# Editing a nanobody against a GatB/YqeY domain-containing protein

A lone tyrosine, among leucines, glutamates and other residues of a mostly helical surface, provides the only aromatic ring at this site. The target is a GatB/YqeY domain-containing protein from Lactobacillales.

Target sequence: MKAKDKESLAVLRMLKAALQNDQISKGNELSEDEELTVLSREMKQRRESLAEFKDAGREDLVEQTEAAMNLVGNYLPQQLSVNELKAIIQEAITKVDAKSMKDFGKVMGVVVPLTKGKADGNEVNRLVKELLNA

Starting nanobody: QVQLQESGGGLVQAGGSLRLSCAASGNPFFLLRSGWYRQAPGKEREFVAAISLLDNTKYADSVKGRFTISRDNAKNTVYLQMNSLKPEDTAVYYCASLRNDYWGQGTQVTVSS

Structure prediction before any mutation:
């Protein structure tokens, strides 16, 4: 077994364990959206660890974390471009007849299911605010 | 870029068996939920079988007990074992990533009476 195959299998085992834990807590099979929530959480945790390792100067852990994030990314859907994301947000704004930031929650309720796993949640949040204030 | 490639189709007598393979390339571990669909001439594409990363499987009623979906993660390949084939199973079979709308080009299965 080559070293790259061992790392890939380790990431696969970690992802399966994370999915299994949430399935056990639910008491039933996860929906597709729930699977995406688990994978996005694993990616977010690694993104946060990466920032900490960079701040600490731990390049060995930076490299390990980046490699794991690349492997986890293979299980996420193709990411939305900025233009695609803006289009989804604008359609949501129209659908709920949003007028201002007072309607932020209503817009997010439509946008989140459509973008889960396909965009960075911080970027989605920022773009919704931007388009509502336009 | 992800590509899905089906193989294993062909002509078979009723009652026979075929095994289809779907190999993923590009990003070989993206197959969180994978499945098979089929489309007969003049009909809409219909669901056949699906498998999750946790090996949960689902089957269309028309194929339960005859078809088995499986996966080999080391080869990034999803399989469809088709037994007790009937003429109504004749179709182009497509492998798909059920979450991401990635589709293979299809492989023809023809079951003669």
């Amino acid at each position: 077994m080559k070293a790259k195959d061992k790392e890939s299998l380790a990431v696969l085992r970690m992802l399966k364990a994370a999915l299994q834990n949430d399935q056990i807590s639910k008491g039933n099979e996860l929906s597709e959206d729930e699977e995406l929530t688990v994978l996005s959480r694993e990616m977010k945790q690694r993104r946060e660890s990466l920032a900490e390792f960079k701040d600490a100067g731990r390049e060995d852990l930076v490299e390990q974390t980046e490699a794991a994030m690349n492997l986890v990314g293979n299980y996420l859907p193709q990411q939305l471009s900025v233009n695609e994301l803006k289009a989804i947000i604008q359609e949501a704004i129209t659908k709920v007849d949003a007028k201002s930031m007072k309607d932020f929650g209503k817009v997010m309720g439509v946008v989140v299911p459509l973008t889960k796993g396909k965009a960075d949640g911080n970027e989605v949040n920022r773009l919704v605010k931007e388009l509502l204030n336009a | 870029q992800v590509q899905l490639q089906e193989s294993g189709g062909g002509l078979v007598q009723a009652g026979g068996s075929l095994r289809l393979s779907c190999a993923a390339s590009g990003n070989p571990f993206f197959l969180l939920r994978s499945g098979w669909y089929r489309q007969a001439p003049g009909k809409e594409r219909e669901f056949v079988a699906a498998i999750s990363l946790l090996d949960n499987t689902k089957y269309a009623d028309s194929v339960k007990g005859r078809f088995t979906i499986s996966r080999d993660n080391a080869k990034n390949t999803v399989y469809l074992q088709m037994n007790s084939l009937k003429p109504e199973d004749t179709a182009v079979y497509y492998c798909a990533s059920l979450r991401n709308d990635y589709w293979g080009q299809g492989t023809q299965v023809t079951v003669s009476s």

Every structure and binding outcome here is a prediction, with no experiment behind it. Residues are numbered sequentially along each chain, not by an antibody scheme. Each round edits the template, the best binder so far.

## Round 1: N27D+L53E+R99K

Problem: Binder N27 touches target N74, L53 lies against target L12, K16, L19 and Y75, and R99 meets target E32 and L36. Does N27D+L53E+R99K favour or disfavour binding?

Solution: It strongly disfavours predicted binding, and no reliable pose emerges. Placing a charge among the target's leucines may be costly.

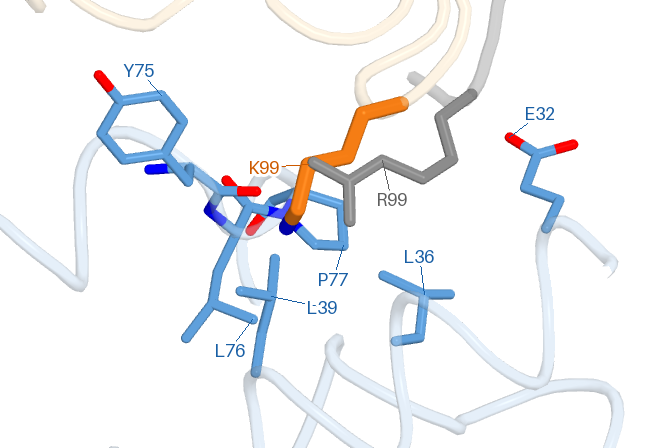
R99K overlaid on the template's pose near target E32 and L36, with the old side chain gray, the new orange and target residues blue. Only one of the repeated predictions is pictured each time, with dashes for its possible hydrogen bonds; the text counts only contacts that most of the models share.

## Round 2: F30S+S52Y+L53E

Problem: Binder F30 grazes target N74 and Y75, S52 grazes target E35, and L53 contacts the target's L12/L19 patch. With F30S+S52Y+L53E, would binding get stronger?

Solution: No, it is predicted to weaken greatly, leaving the pose uncertain. L53E is again a suspect, though it is not tested alone.

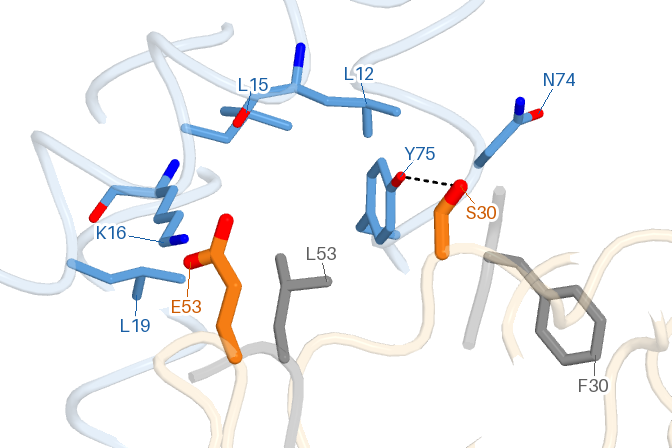
L53E and F30S with target L12, L19, N74 and Y75.

## Round 3: L32H+K58R+Y102L

Problem: Binder L32 rests on target E35 and L39, while K58 and Y102 brush target E29 and Q78 respectively. Would L32H+K58R+Y102L be expected to raise or lower binding?

Solution: Lower it, most likely. Binder H32 meets target Y75 instead, and R58 and L102 find no lasting partner. Losing the nonpolar contact with target L39 may contribute.

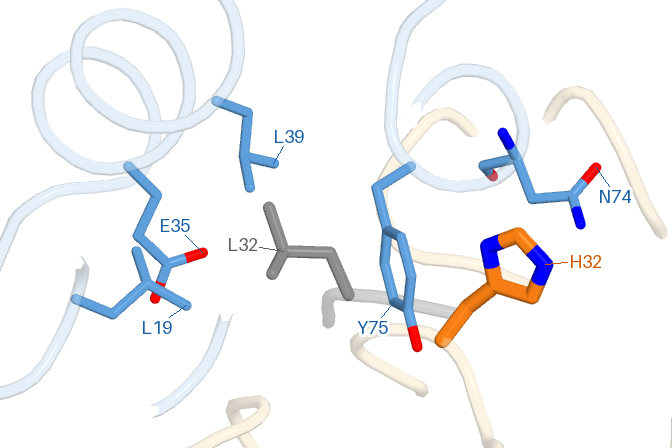
L32H with target E35, L39 and Y75.

## Round 4: F29H+L54Y+R99M

Problem: Binder F29 touches target S8 and Y75, L54 covers target K16, L19 and Q20, and R99 makes a backbone hydrogen bond to target E32. Does F29H+L54Y+R99M render the binder less effective?

Solution: Yes, it is predicted to be less effective. Without a dependable pose, contacts cannot explain why.

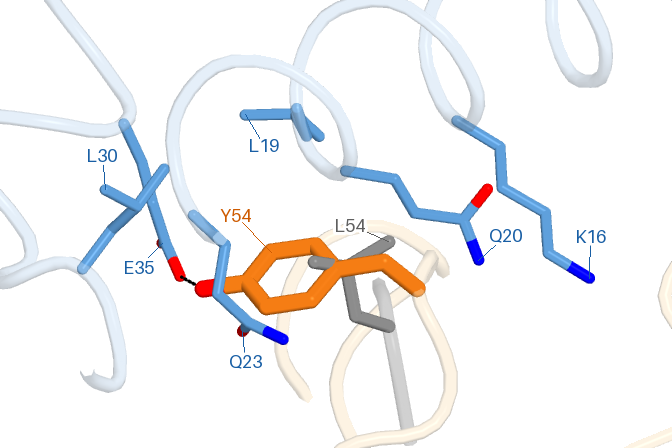
L54Y with target K16, L19 and Q20.

## Round 5: F29N+F30S+R33K

Problem: Binder F29 and F30 lie by target Y75. Binder R33 forms a salt bridge with target E35 and hydrogen-bonds to the target's L30 backbone. Is F29N+F30S+R33K favourable or unfavourable?

Solution: Unfavourable in the model, with no settled pose. Lysine keeps the charge but may not reproduce arginine's hydrogen bonding, and the lost rings could also matter.

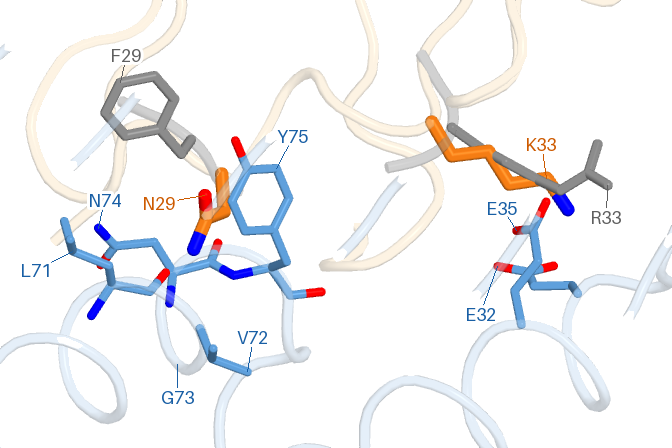
F29N and R33K overlaid on the template's pose near target E32, E35 and Y75.

## Round 6: L98A+R99F+N100Q

Problem: In the binder's CDR3 loop, L98 skims target E32, R99 meets target E32 and L36, and N100 has no stable partner. Does L98A+R99F+N100Q favour or disfavour binding?

Solution: It favours predicted binding and becomes the template. Binder F99 nestles against target E32, E35, L36, L39 and P77, while Q100 hydrogen-bonds to the target backbone at N74 and Y75. The pose shifts, bringing binder L31 onto target L12, L15 and Y75 as binder L53 leaves L12 and Y75. The new ring plausibly suits the leucines, proline and glutamate stems, but no edit earns credit alone.

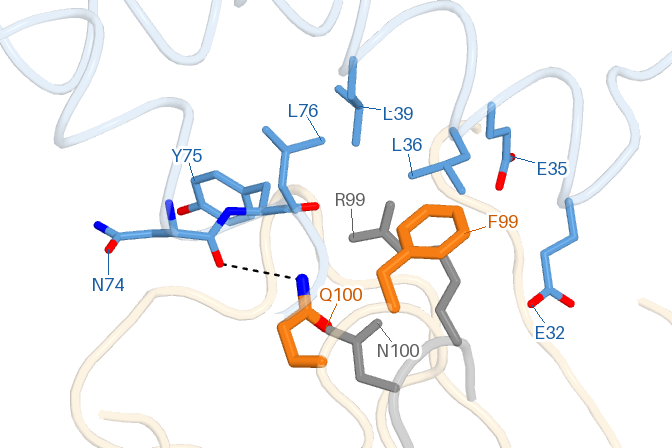
R99F and N100Q with target L36, L39, N74 and Y75.

## Round 7: N27E+S52T+N56Y

Problem: Binder N27 and N56 hydrogen-bond to target N74 and Q23 respectively, and S52 grazes target E35. With N27E+S52T+N56Y, would binding get stronger?

Solution: No, it is expected to weaken instead. Binder T52 leans on target E35 and Y56 keeps the bond to target Q23. However, E27 loses the bond to target N74, and binder R33 loses a salt bridge with target E32. Those losses may outweigh the added packing.

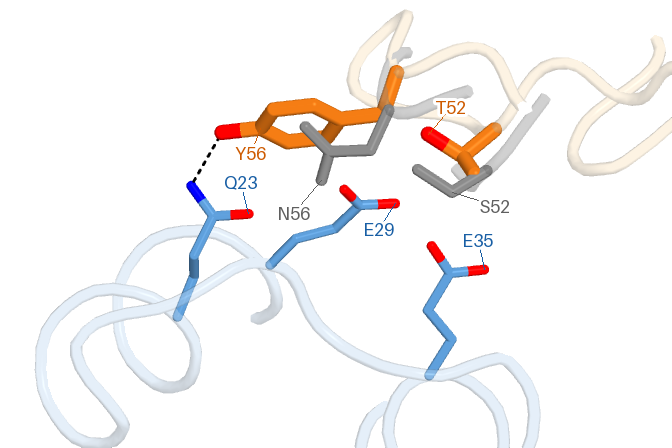
N56Y and S52T with target Q23, E29 and E35.

## Round 8: P28F+N56P+F99L

Problem: Binder P28 brushes target L12 and Y75, N56 bonds to target Q23, and F99 covers the target's L36/L39 patch. Would P28F+N56P+F99L be expected to raise or lower binding?

Solution: Lower it sharply, most likely, and no clear pose forms. Proline cannot replace asparagine's side-chain hydrogen bond and may distort the loop, while leucine offers less surface than phenylalanine.

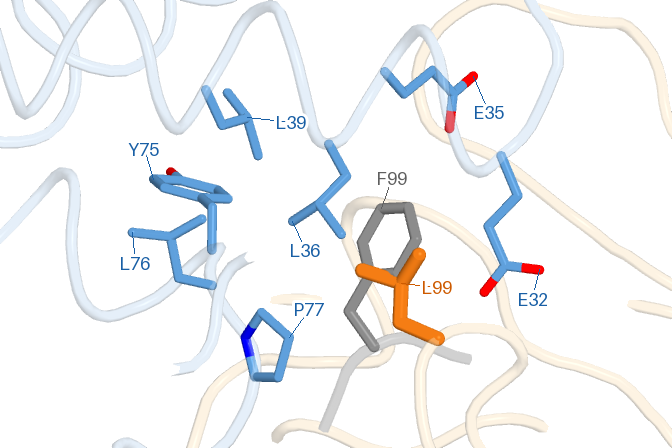
F99L with target L36, L39 and P77.

## Round 9: L31D+L32V+S52N

Problem: Binder L31 touches target L12, L15 and Y75, L32 also meets Y75, and S52 skims target E35. Is L31D+L32V+S52N favourable or unfavourable?

Solution: Favourable, by prediction, and this becomes the template. Binder D31 forms a salt bridge with target K16, N52 hydrogen-bonds to target E35, and V32 stays on target Y75. The pose shifts, returning binder L53 to Y75 and setting binder F30 against target L9. Pairing polar groups beside the nonpolar patch may repay the lost leucine contacts.

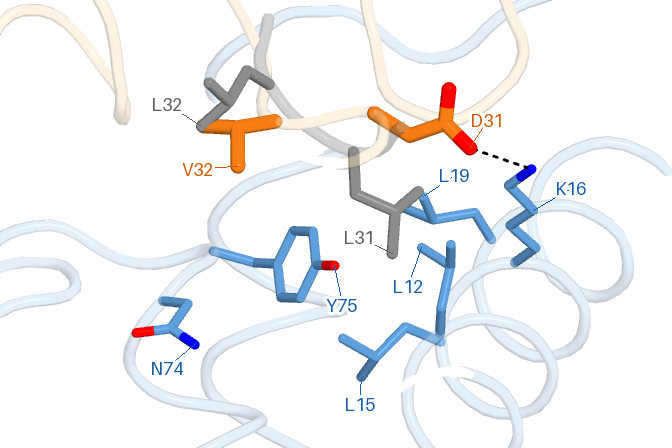
L31D and L32V with target L12, K16 and Y75.

## Round 10: D31W+F99V+D101N

Problem: Binder D31 pairs with target K16, F99 covers target L36 and L39, and D101 hydrogen-bonds to the target's Q78 backbone. Does D31W+F99V+D101N render the binder less effective?

Solution: Yes, far less effective in the model. In a shifted pose, W31 merely grazes target Y75, V99 retains only target E32 and P77, and N101 loses steady contact. Lost charge pairing and thinner packing probably add up.

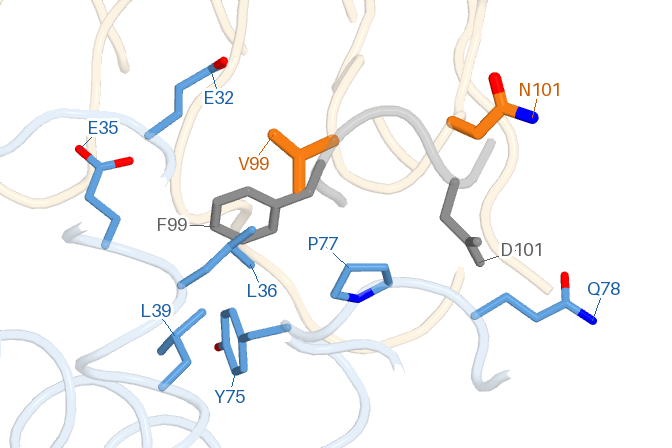
F99V and D101N with target E32, L36, P77 and Q78.

## Round 11: D31F+L53Y+F99R

Problem: Binder D31 pairs with target K16, L53 touches target L19 and Y75, and F99 occupies the target's L36/L39 patch. Does D31F+L53Y+F99R favour or disfavour binding?

Solution: It strongly disfavours predicted binding, with no trustworthy pose. Removing the acid and returning a charge to a leucine-lined patch could both hurt.

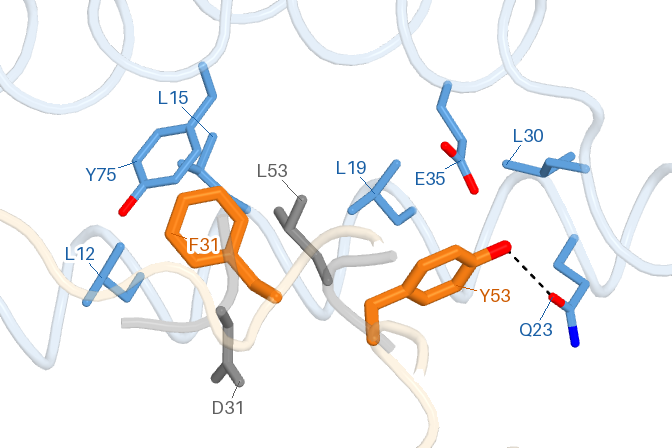
L53Y and D31F with target L12, L19 and Y75.

## Round 12: D31L+N52K+L54G

Problem: Binder D31 and N52 engage target K16 and E35 respectively, and L54 covers target K16, L19 and Q20. With D31L+N52K+L54G, would binding get stronger?

Solution: No, computed binding weakens greatly and the pose is unresolved. Lysine might suit target E35, but leucine cannot form a salt bridge and glycine has no side chain to pack.

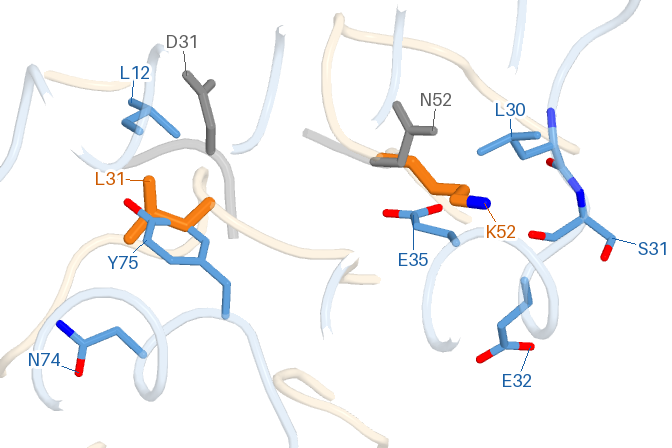
D31L and N52K overlaid on the template's pose near target L12, E35 and Y75.

## Round 13: L53E+L54I+F99I

Problem: Binder L53 and L54 share target L19, while F99 rests on target L36 and L39. Would L53E+L54I+F99I be expected to raise or lower binding?

Solution: Lower it greatly, most likely, with no convincing pose. Glutamate again faces a nonpolar surface, and isoleucine's branching near the backbone may fit poorly.

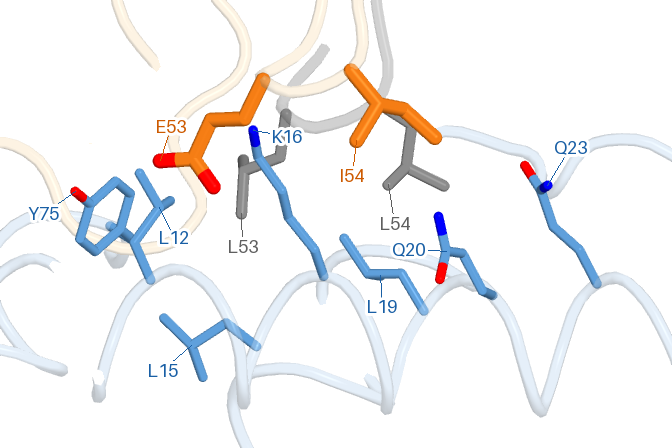
L53E and L54I overlaid on the template's pose near target K16, L19 and Y75.

## Round 14: L53F+L54H+Q100Y

Problem: Binder L53 and L54 lie against target L19 and its neighbours, and Q100 hydrogen-bonds to target E32. Does L53F+L54H+Q100Y render the binder less effective?

Solution: Yes, predicted binding falls steeply and the pose is uncertain. Rigid rings may not fit where the leucines and glutamine do.

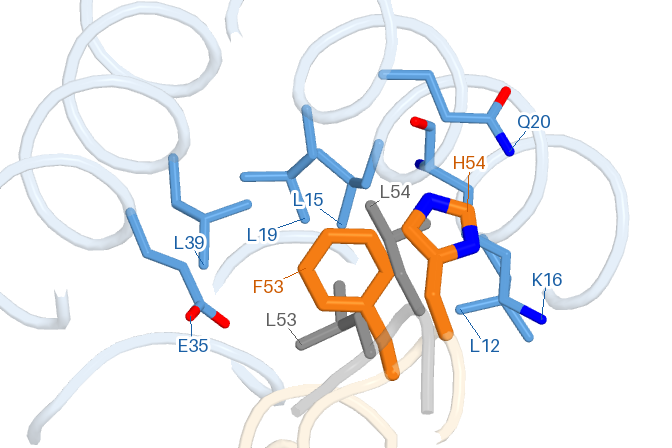
L53F and L54H with target K16, L19 and Q20.

## Round 15: D31E+L54V+A98N

Problem: Binder D31 contacts target L12 and K16, L54 covers target K16, L19 and Q20, and A98 brushes target L76 and P77. Is D31E+L54V+A98N favourable or unfavourable?

Solution: Unfavourable, by prediction. Binder E31 keeps the salt bridge and N98 bonds to the target's L76 backbone. Yet V54 misses target Q20, binder F30 leaves target L9, and binder Q100 loses its bond to target E32, which together may outweigh the gains.

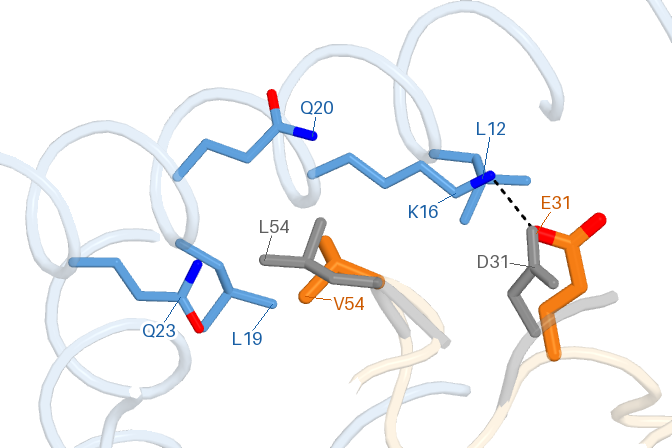
L54V and D31E with target L12, K16, L19 and Q20.

## The resulting design

The best design comes from round 9 and carries L31D+L32V+S52N+L98A+R99F+N100Q. It is predicted to bind far better than the start, with moderate confidence in its interface.

Final sequence: QVQLQESGGGLVQAGGSLRLSCAASGNPFFDVRSGWYRQAPGKEREFVAAINLLDNTKYADSVKGRFTISRDNAKNTVYLQMNSLKPEDTAVYYCASAFQDYWGQGTQVTVSS

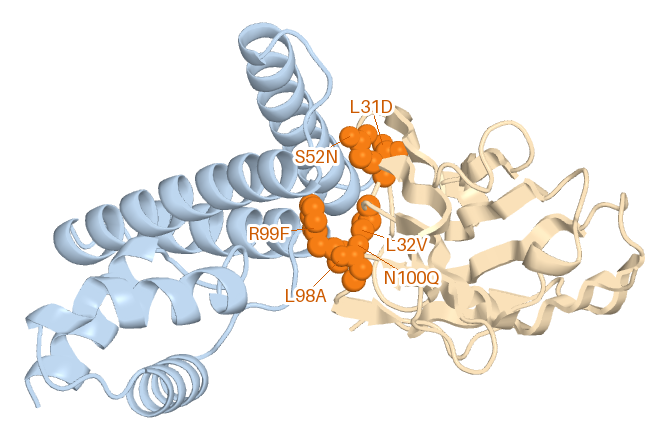
The final complex, with the target pale blue, the binder pale orange and side chains changed from the start as orange spheres.

## What this target wants

The predictions favour nonpolar packing edged with polar partners. The packing comes from binder F99 on target L36, L39 and P77, and from aliphatic side chains at binder positions 32, 53 and 54 around target Y75 and L19.

At the edges, they favour a short acid at binder 31 for target K16 and arginine at binder 33 for target E32 and E35. Amides at binder 52, 56 and 100 hydrogen-bond to target E35, Q23 and E32 respectively, and binder D101 holds the target's Q78 backbone.

They argue against glutamate or rings at binder 53, replacing binder L54 or F99, and exchanging binder D31 for a hydrophobic residue. Because the edits always come in groups, each preference remains an inference.